# A helical minibinder against the copper chaperone PCu(A)C

The target, PCu(A)C from Gammaproteobacteria: MKNTQPLLMILFTWFLSCQVSAADLNVENAWVRSAPPNAPALAAFMTLQNTSNNDLKLLSADVKGYAQVELHRTIAADGMMKMVKQNFIPIPAKTELQLKPGSWHIMLIQPQKVPAVAESVSLKLSFDNGTQLDVIAVVKSGKMQHKGNMKHAHDQ

The starting binder, 64 residues long: MTYRELVFQYALAYYEEEDDEDIPRVIERAMRRVAEIFGVDLSEDEAEELFEEVLEELREKLAA

In silico complex, binder last:
């Protein structure tokens, strides 16, 4: 009469739910096009990456030092390109969307101070899944300098 | 903000920054720059109309 087995019940509740479908948003290469000191509005551009299984929408951006922020799309209408204000910017599941000239952009209206080249603009992006992202956009000249090392006061 | 307002304000900013007395040149620069920044491509007729509207508005602003 035997069969004494030590019953080592290690209840390891390992929850290996691959929650890869959680909403993951990434922002890359955020920048603002430089503008004259009295410019009434600036444009911010970036790449939005949606690695989740859900379509997401950028609903708004909050930017300190600006009176208003608008989401815009450039569309072709009647053989012409036009800027059209949008209620949101869609980012389909498992894709990336480039906000770039000629497509989508974030318009920053009535800056208290127009930033110089190499300065930064801080944006807080709000999405329809409740996610908020803090983004730093670097101010760039309209054309990268091809004349070697051109110095700006703010680069120092 | 409308596209015309945007171009006008850019032209005004260029005029003040450069102290350039050639108003048509400043407006053409503003139209080109705004088109580059925002990727807007107007027809020739719309571009001519925009130029004339911005020119009139800028001259009124500067006459004060």
């Amino acid at each position: 009469m035997k069969n004494t087995q030590p019953l080592l019940m290690i209840l390891f509740t390992w929850f290996l739910s691959c929650q890869v479908s959680a909403a993951d948003l990434n922002v890359e290469n955020a920048w603002v096009r430089s503008a004259p000191p009295n410019a009434p509005a600036l444009a911010a551009f970036m790449t939005l990456q949606n690695t989740s299984n859900n379509d997401l929408k950028l609903l708004s951006a909050d930017v300190k030092g600006y009176a208003q922020v608008e989401l815009h799309r450039t569309i072709a209408a009647d053989g012409m390109m036009k800027m059209v204000k949008q209620n949101f910017i869609p980012i389909p599941a498992k894709t990336e969307l480039q906000l770039k000239p000629g497509s989508w952009h974030i318009m920053l209206i009535q800056p208290q101070k127009v930033p110089a080249v190499a300065e930064s603009v801080s944006l807080k992006l709000s999405f329809d899944n409740g996610t908020q992202l803090d983004v730093i956009a670097v101010v760039k000249s309209g054309k990268m300098q091809h004349k070697g090392n051109m110095k700006h006061a703010h680069d120092q | 903000m409308t596209y015309r307002e945007l171009v006008f304000q850019y032209a005004l900013a260029y005029y003040e920054e450069e102290d350039d007395e050639d108003i048509p040149r400043v407006i053409e620069r503003a139209m080109r720059r705004v088109a580059e920044i925002f990727g807007v491509d107007l027809s020739e007729d719309e571009a001519e109309e925009l130029f004339e509207e911005v020119l009139e508005e800028l001259r009124e602003k500067l006459a004060a």

The site combines a strand surface with a neighbouring loop. The binder's first helix follows the target's loop from P36 to P40, its second helix sets F38 among the target's A43, M83, H105 and M107, and its third reaches the target's M80. All structures and binding effects here are computed, and only experiments could confirm them.

Substitutions always refer to the binder. Each variant is built on and compared with the baseline, the best design so far.

## Helices 1 and 3

Binder A13 rests against the target's N38, and binder E46 against its M80. Were the binder to carry A13S+E46Q, how would it fare?

Prediction: likely on par with the baseline, which stays. S13 only grazes N38, while Q46 keeps M80 and adds a hydrogen bond to the target's G79 backbone. A loss and a gain may cancel.

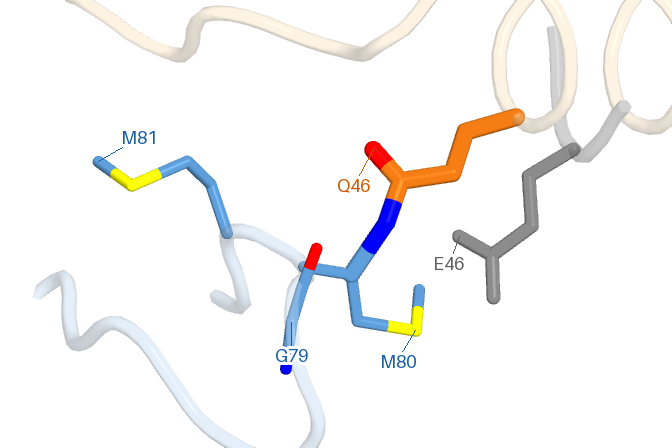
E46Q beside target G79, M80 and M81, with the old side chain gray, the new one orange and target residues blue. These views use one predicted model apiece and draw its polar contacts as dashes; a bond that most other predictions lack is treated as absent in the text.

Binder Y14 lies on the target's P36, and F51 has no lasting target contact. In what direction, if any, would Y14F+F51Y move binding?

Prediction: sharply upward, making this the baseline. F14 touches the target's P36 and N38, and binder G39 gains a backbone hydrogen bond with target G102, though F38 leaves target M83. A ring without a hydroxyl may settle better against the loop, but Y51, still away from the target, could contribute through the fold.

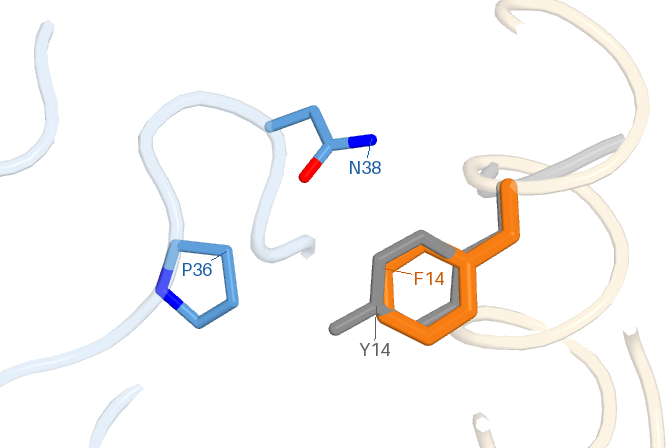
Y14F near target P36 and N38, with the old binder laid onto the new pose.

## Helix 2 and the strand surface

The backbone of binder E36 hydrogen-bonds to the target's R33. Can we order E36Y without worrying about losing binding?

Prediction: yes, binding should hold steady, and the baseline stays. Y36 keeps that bond, leans on the target's R33 and G142, and hydrogen-bonds to the G142 backbone. The extra contacts bring no evident benefit here.

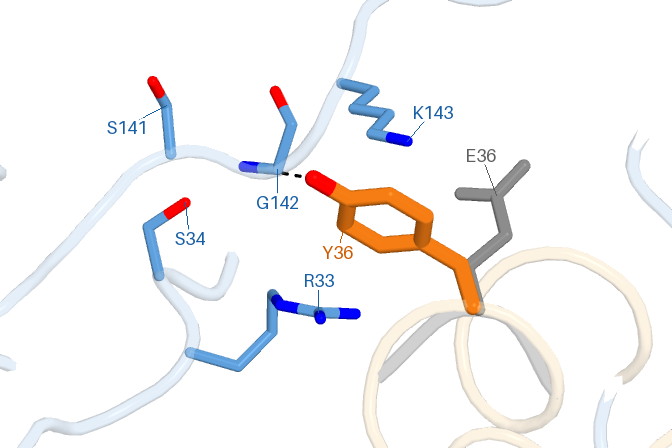
E36Y with target R33, G142 and K143.

Binder I37 nestles against the target's R33 and A35. How would a binder with I37V fare?

Prediction: likely far worse. V37 keeps R33 but no longer reaches A35, and binder M1, L6 and F14 each lose a contact. Valine is just one carbon smaller, so a close fit here may help seat the whole binder.

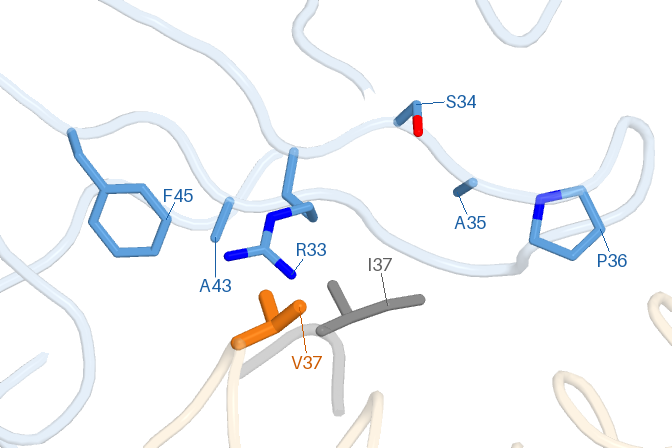
I37V with target R33, A35 and A43.

Binder F14 touches the target's P36 and N38. Binder F38 sits among its L42, A43, H105 and M107, with a backbone hydrogen bond to G102. Which way, if any, would F14Q+F38H move binding?

Prediction: steeply downward. Q14 merely brushes N38. H38 keeps the backbone bond and H105, but trades the other contacts for target M83. Both positions become more polar, and either could be responsible.

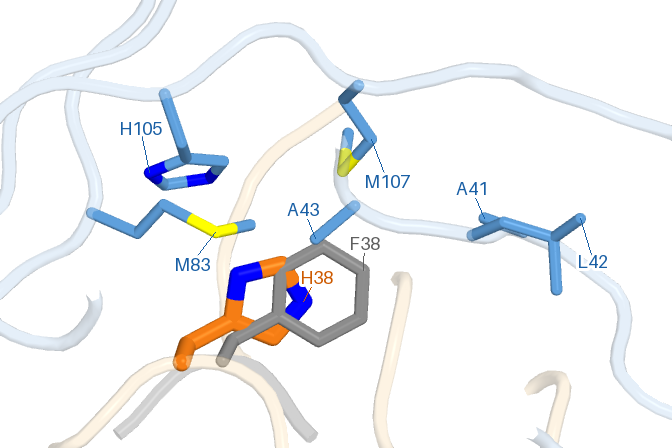
F38H with target L42, A43, M83, H105 and M107.

## The N-terminus and its neighbours

Binder M1 lies across the target's M107 and I109, its backbone hydrogen-bonded to E70, while F14 meets P36 and N38. Can we order M1E+F14Y without risking binding?

Prediction: no, binding likely drops a long way. The binder can no longer be placed reliably. Glutamate would bring a negative charge to a greasy patch beside the target's acidic E70, but the restored tyrosine may also cost something.

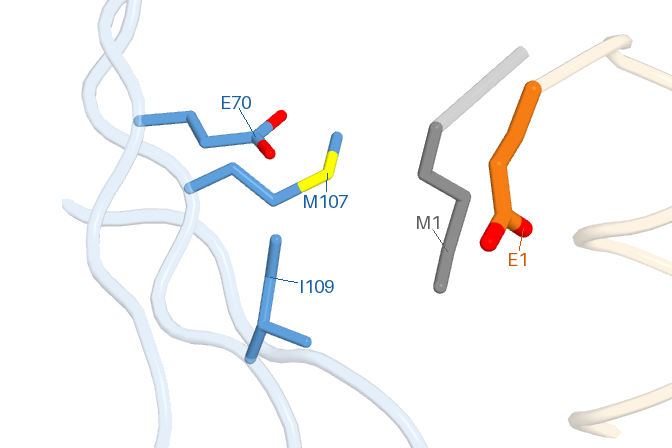
M1E with target E70, M107 and I109.

Binder F38 occupies its pocket by the target's A43 and M107, and binder L42 touches the target's M81. Were the binder to carry F38L+L42Y, how would it do?

Prediction: likely much worse. L38 touches target M83 and H105 and keeps the G102 bond, but misses L42, A43 and M107 on the target. Y42 finds no stable partner. Being nonpolar may not suffice at position 38, although the loss of the M81 contact could also matter.

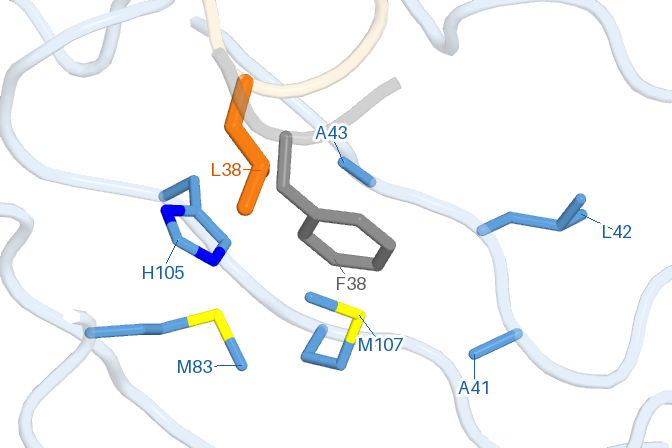
F38L with target A43, M83, H105 and M107.

Binder M1 spans the target's M107 and I109 and bonds to its E70. What would M1I alone do to binding?

Prediction: a large move downward. I1 touches target P40 and M107 but loses I109 and the E70 bond, and contacts shift along helix 1. Isoleucine is also hydrophobic, so methionine's length and flexibility are probably what suit this patch.

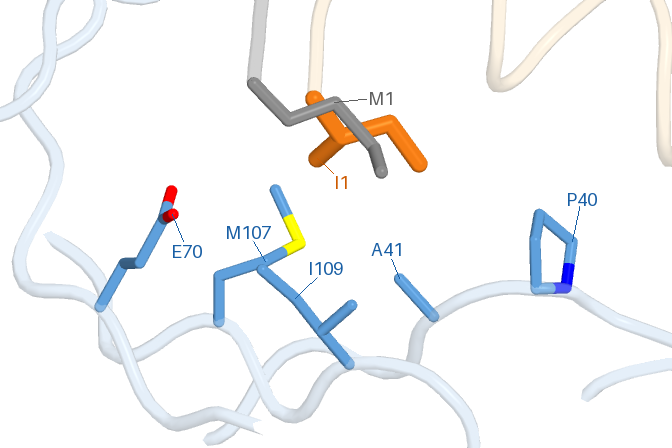
M1I with target P40, E70, M107 and I109.

Binder Q9 rests on the target's P40, and A13 now only skims its N38. Is Q9L+A13T safe to order?

Prediction: no, binding likely drops. L9 keeps P40 and T13 presses on N38, but binder F14 loses N38. The branched threonine may nudge the loop or strain the helix, though leucine's part is untested.

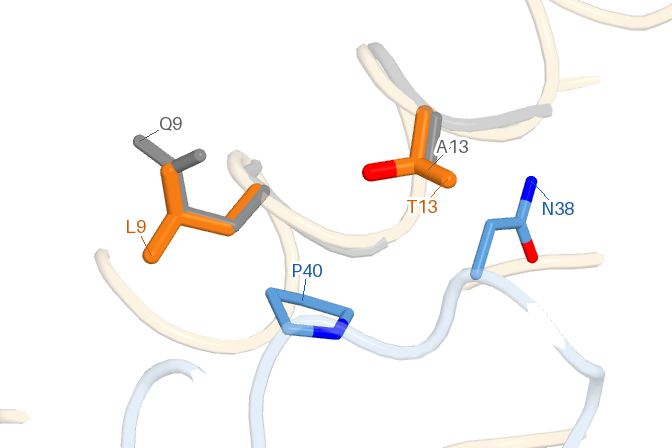
Q9L and A13T near target N38 and P40, with the old binder laid onto the new pose.

## The perimeter of the site

Binder E46 touches the target's M80 and now hydrogen-bonds to the M81 backbone. How would E46Q fare by itself?

Prediction: likely better, and it becomes the baseline. Q46 makes the same contacts, so they do not explain the gain. A neutral amide may be cheaper to shield from water than a carboxylate. In the earlier pairing, A13S or the different background may have hidden the benefit.

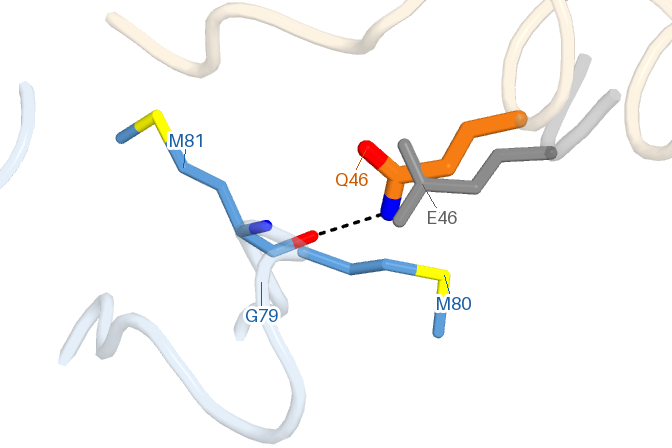
E46Q with target G79, M80 and M81.

Binder M1 holds the target's E70, M107 and I109. Binder Y10 lies over its A39 and P40 and hydrogen-bonds to the A41 backbone. Where would M1N+Y10L take binding?

Prediction: far downward. No dependable binding pose emerges. Asparagine is short and polar for the methionine's patch, and leucine lacks tyrosine's ring and hydroxyl, so either change could unseat the binder.

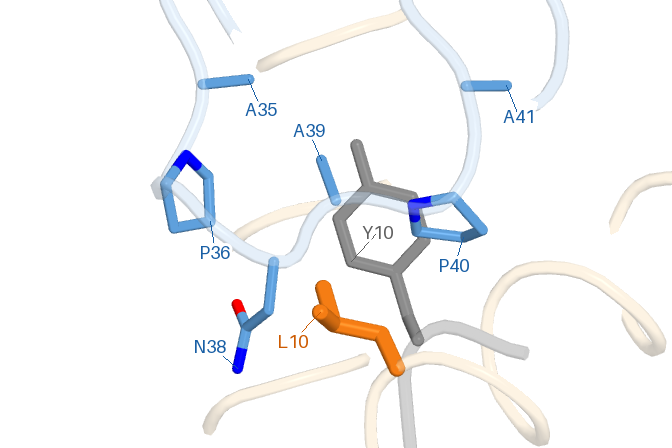
Y10L with target A39, P40 and A41.

Binder Q9 touches the target's P40, while E36 in this baseline hardly reaches its R33. Can we order Q9R+E36Y without fear of losing binding?

Prediction: yes, binding should improve, and both substitutions are carried forward. R9 stays on P40. Y36 lies against the target's R33, G142, K143 and M144, with hydrogen bonds to R33 and to the G142 and K143 backbone. That broader grip is a plausible cause, but E36Y alone was neutral earlier, so R9 or the new background may be needed.

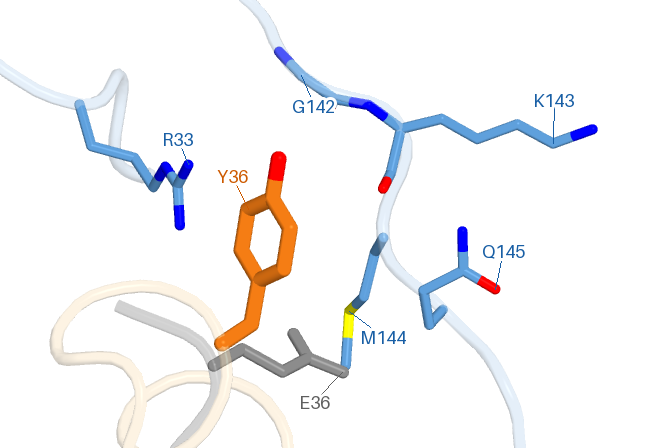
E36Y with target R33, G142, K143 and M144.

## Helix 2 and the surrounding surface

Binder I37 still meets the target's R33 and A35. Were it changed by I37T, how would the binder fare?

Prediction: likely worse. T37 retains only R33. Like valine, threonine appears too short to reach A35, and it brings a hydroxyl into a spot that held only hydrocarbon.

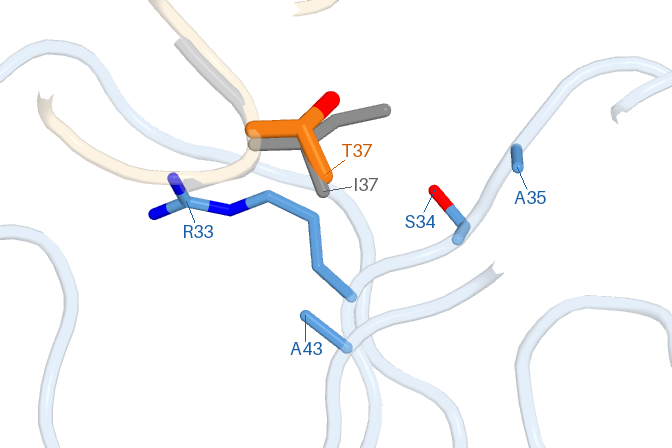
I37T with target R33, A35 and A43.

Neither M31 nor E44 of the binder has a persistent target contact. In what direction, if any, would M31L+E44R move binding?

Prediction: in neither direction, so the baseline stands. L31 and R44 just brush the target's M150 and H152, respectively, and binder A13 loses target N38. Such glancing contacts with the target's tail probably count for little.

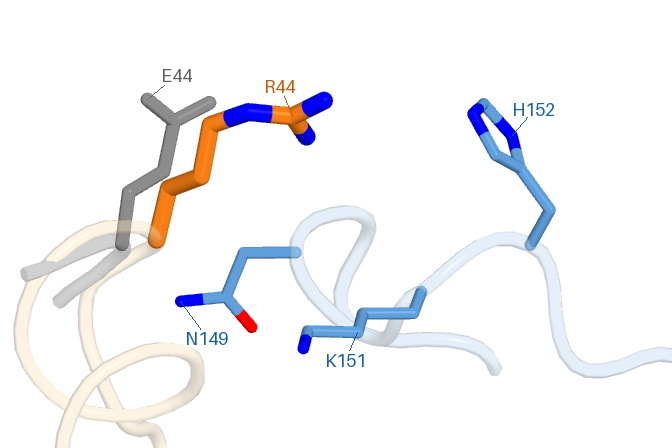
E44R near target N149, K151 and H152.

Binder I37 sits against the target's R33 and A35, while E52 is clear of the target. Can we safely order I37V+E52R?

Prediction: no, binding likely falls. V37 again loses A35, and R52 finds no partner. Since I37V was harmful alone, valine is the likelier cause.

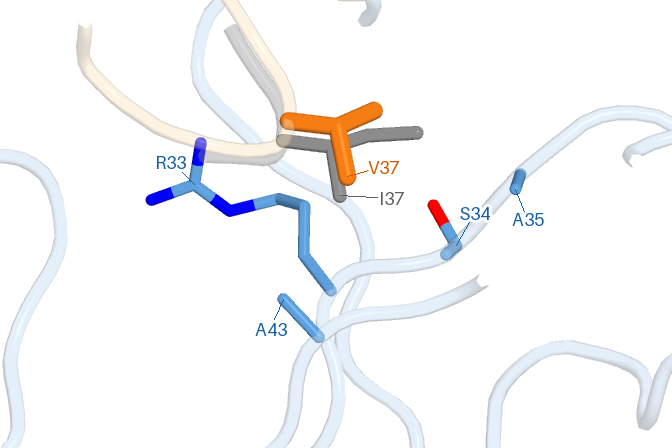
I37V with target R33, A35 and A43.

Binder F38 contacts the target's L42, A43, H105 and M107, and Q46 touches its M80 and bonds to the M81 backbone. How would F38V+Q46D compare with the baseline?

Prediction: likely far worse. V38 keeps H105 and its backbone bond to G102 but swaps the rest for target M83, as histidine and leucine did. D46 keeps M80 without the hydrogen bond. Both side chains seem too short, and their effects cannot be separated.

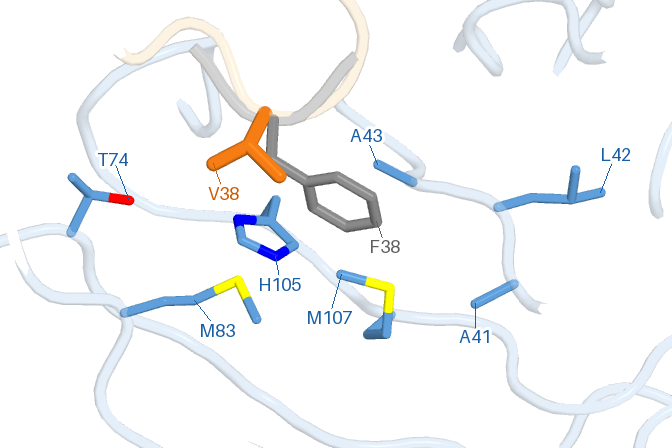
F38V with target L42, A43, M83, H105 and M107.

Binder Y36 bridges the target's R33 and its G142 to M144 stretch, while Q46 engages M80 and M81. Which way, if any, would Y36L+Q46S send binding?

Prediction: strongly downward. L36 scarcely meets R33 and leaves the G142 stretch altogether, and S46 keeps M80 but loses the M81 bond. Lost reach and lost hydrogen bonds at either position could account for it.

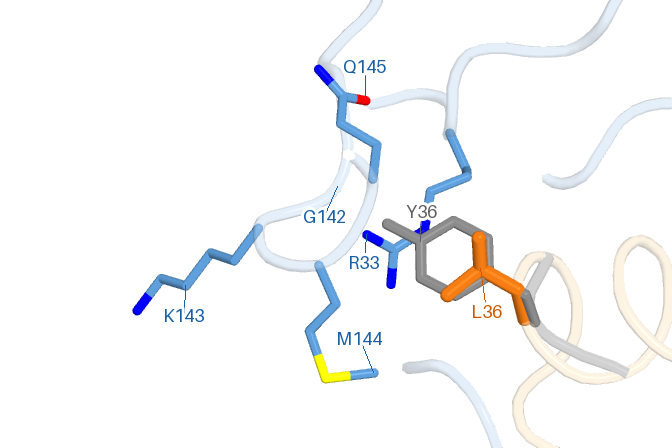
Y36L with target R33, G142, K143 and M144.

Binder A13 fits against the target's N38 and hydrogen-bonds to it through the backbone, while D41 lightly touches its M81. Can we order A13Y+D41M and count on keeping binding?

Prediction: no, binding likely drops severely. The pose becomes uncertain. Tyrosine may be too bulky where the helix passes so close to N38, though losing aspartate could also disturb the binder's own loop.

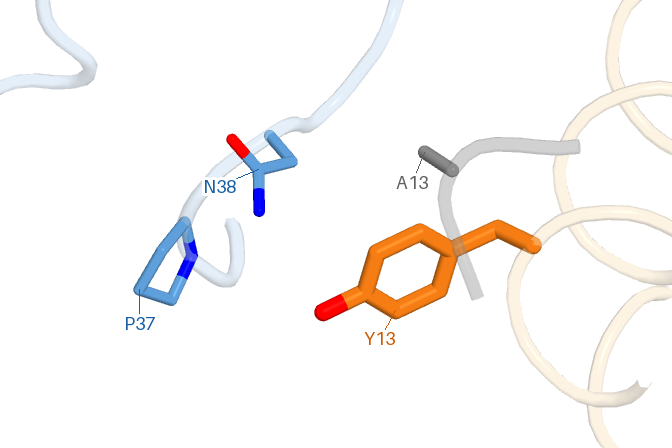
A13Y with target P37 and N38.

Binder E48, on helix 3, makes no regular contact with the target. Were the binder to carry E48W, how would it fare?

Prediction: likely worse. W48 gains no partner, and binder Q46 loses its hydrogen bond to the target's M81 backbone. The large ring may shift helix 3, so even a position outside the interface can matter.

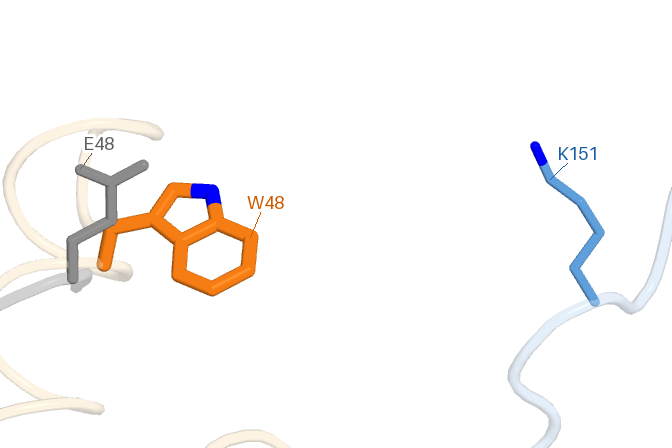
E48W near target K151.

## What this target wants

The best design carries Q9R+Y14F+E36Y+E46Q+F51Y. It is predicted to bind far better than the start, and its interface is modelled with confidence.

Its sequence: MTYRELVFRYALAFYEEEDDEDIPRVIERAMRRVAYIFGVDLSEDQAEELYEEVLEELREKLAA

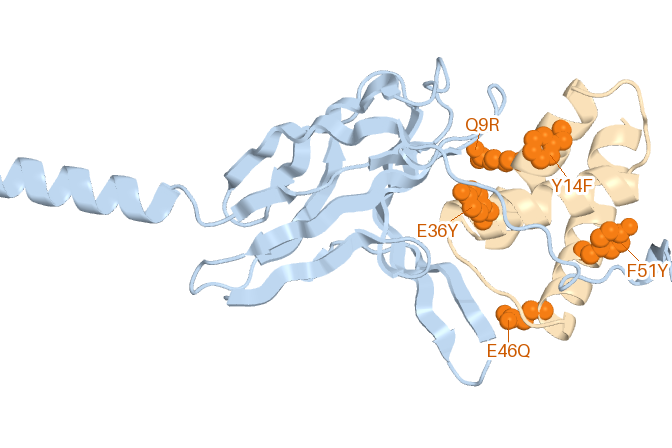
The whole final complex, target pale blue and binder pale orange, with side chains that differ from the start as orange spheres.

The predictions favor a closely fitted nonpolar core. Binder position 1 suits a long, flexible methionine across the target's M107 and I109, and position 37 an isoleucine that reaches its A35. Both are supported by single substitutions. Position 38 appears to need phenylalanine for the target's L42, A43, H105 and M107, although every replacement came with a second change.

Along the target's P36 to A41 stretch, the predictions favor the binder's aromatic Y10 and F14, with a small alanine at 13. At the edges they favor tyrosine at 36, reaching the target's G142 to M144, and neutral glutamine at 46, beside its M80 and M81. The evidence for Q46 is direct, while that for Y10, A13, F14 and Y36 rests on pairs, and R9 and Y51 have no separately established benefit.

The predictions argue against shorter or more polar side chains in the core, bulk beside the target's N38, shortening binder positions 36 and 46, and tryptophan at 48, where it has nothing on the target to lean on.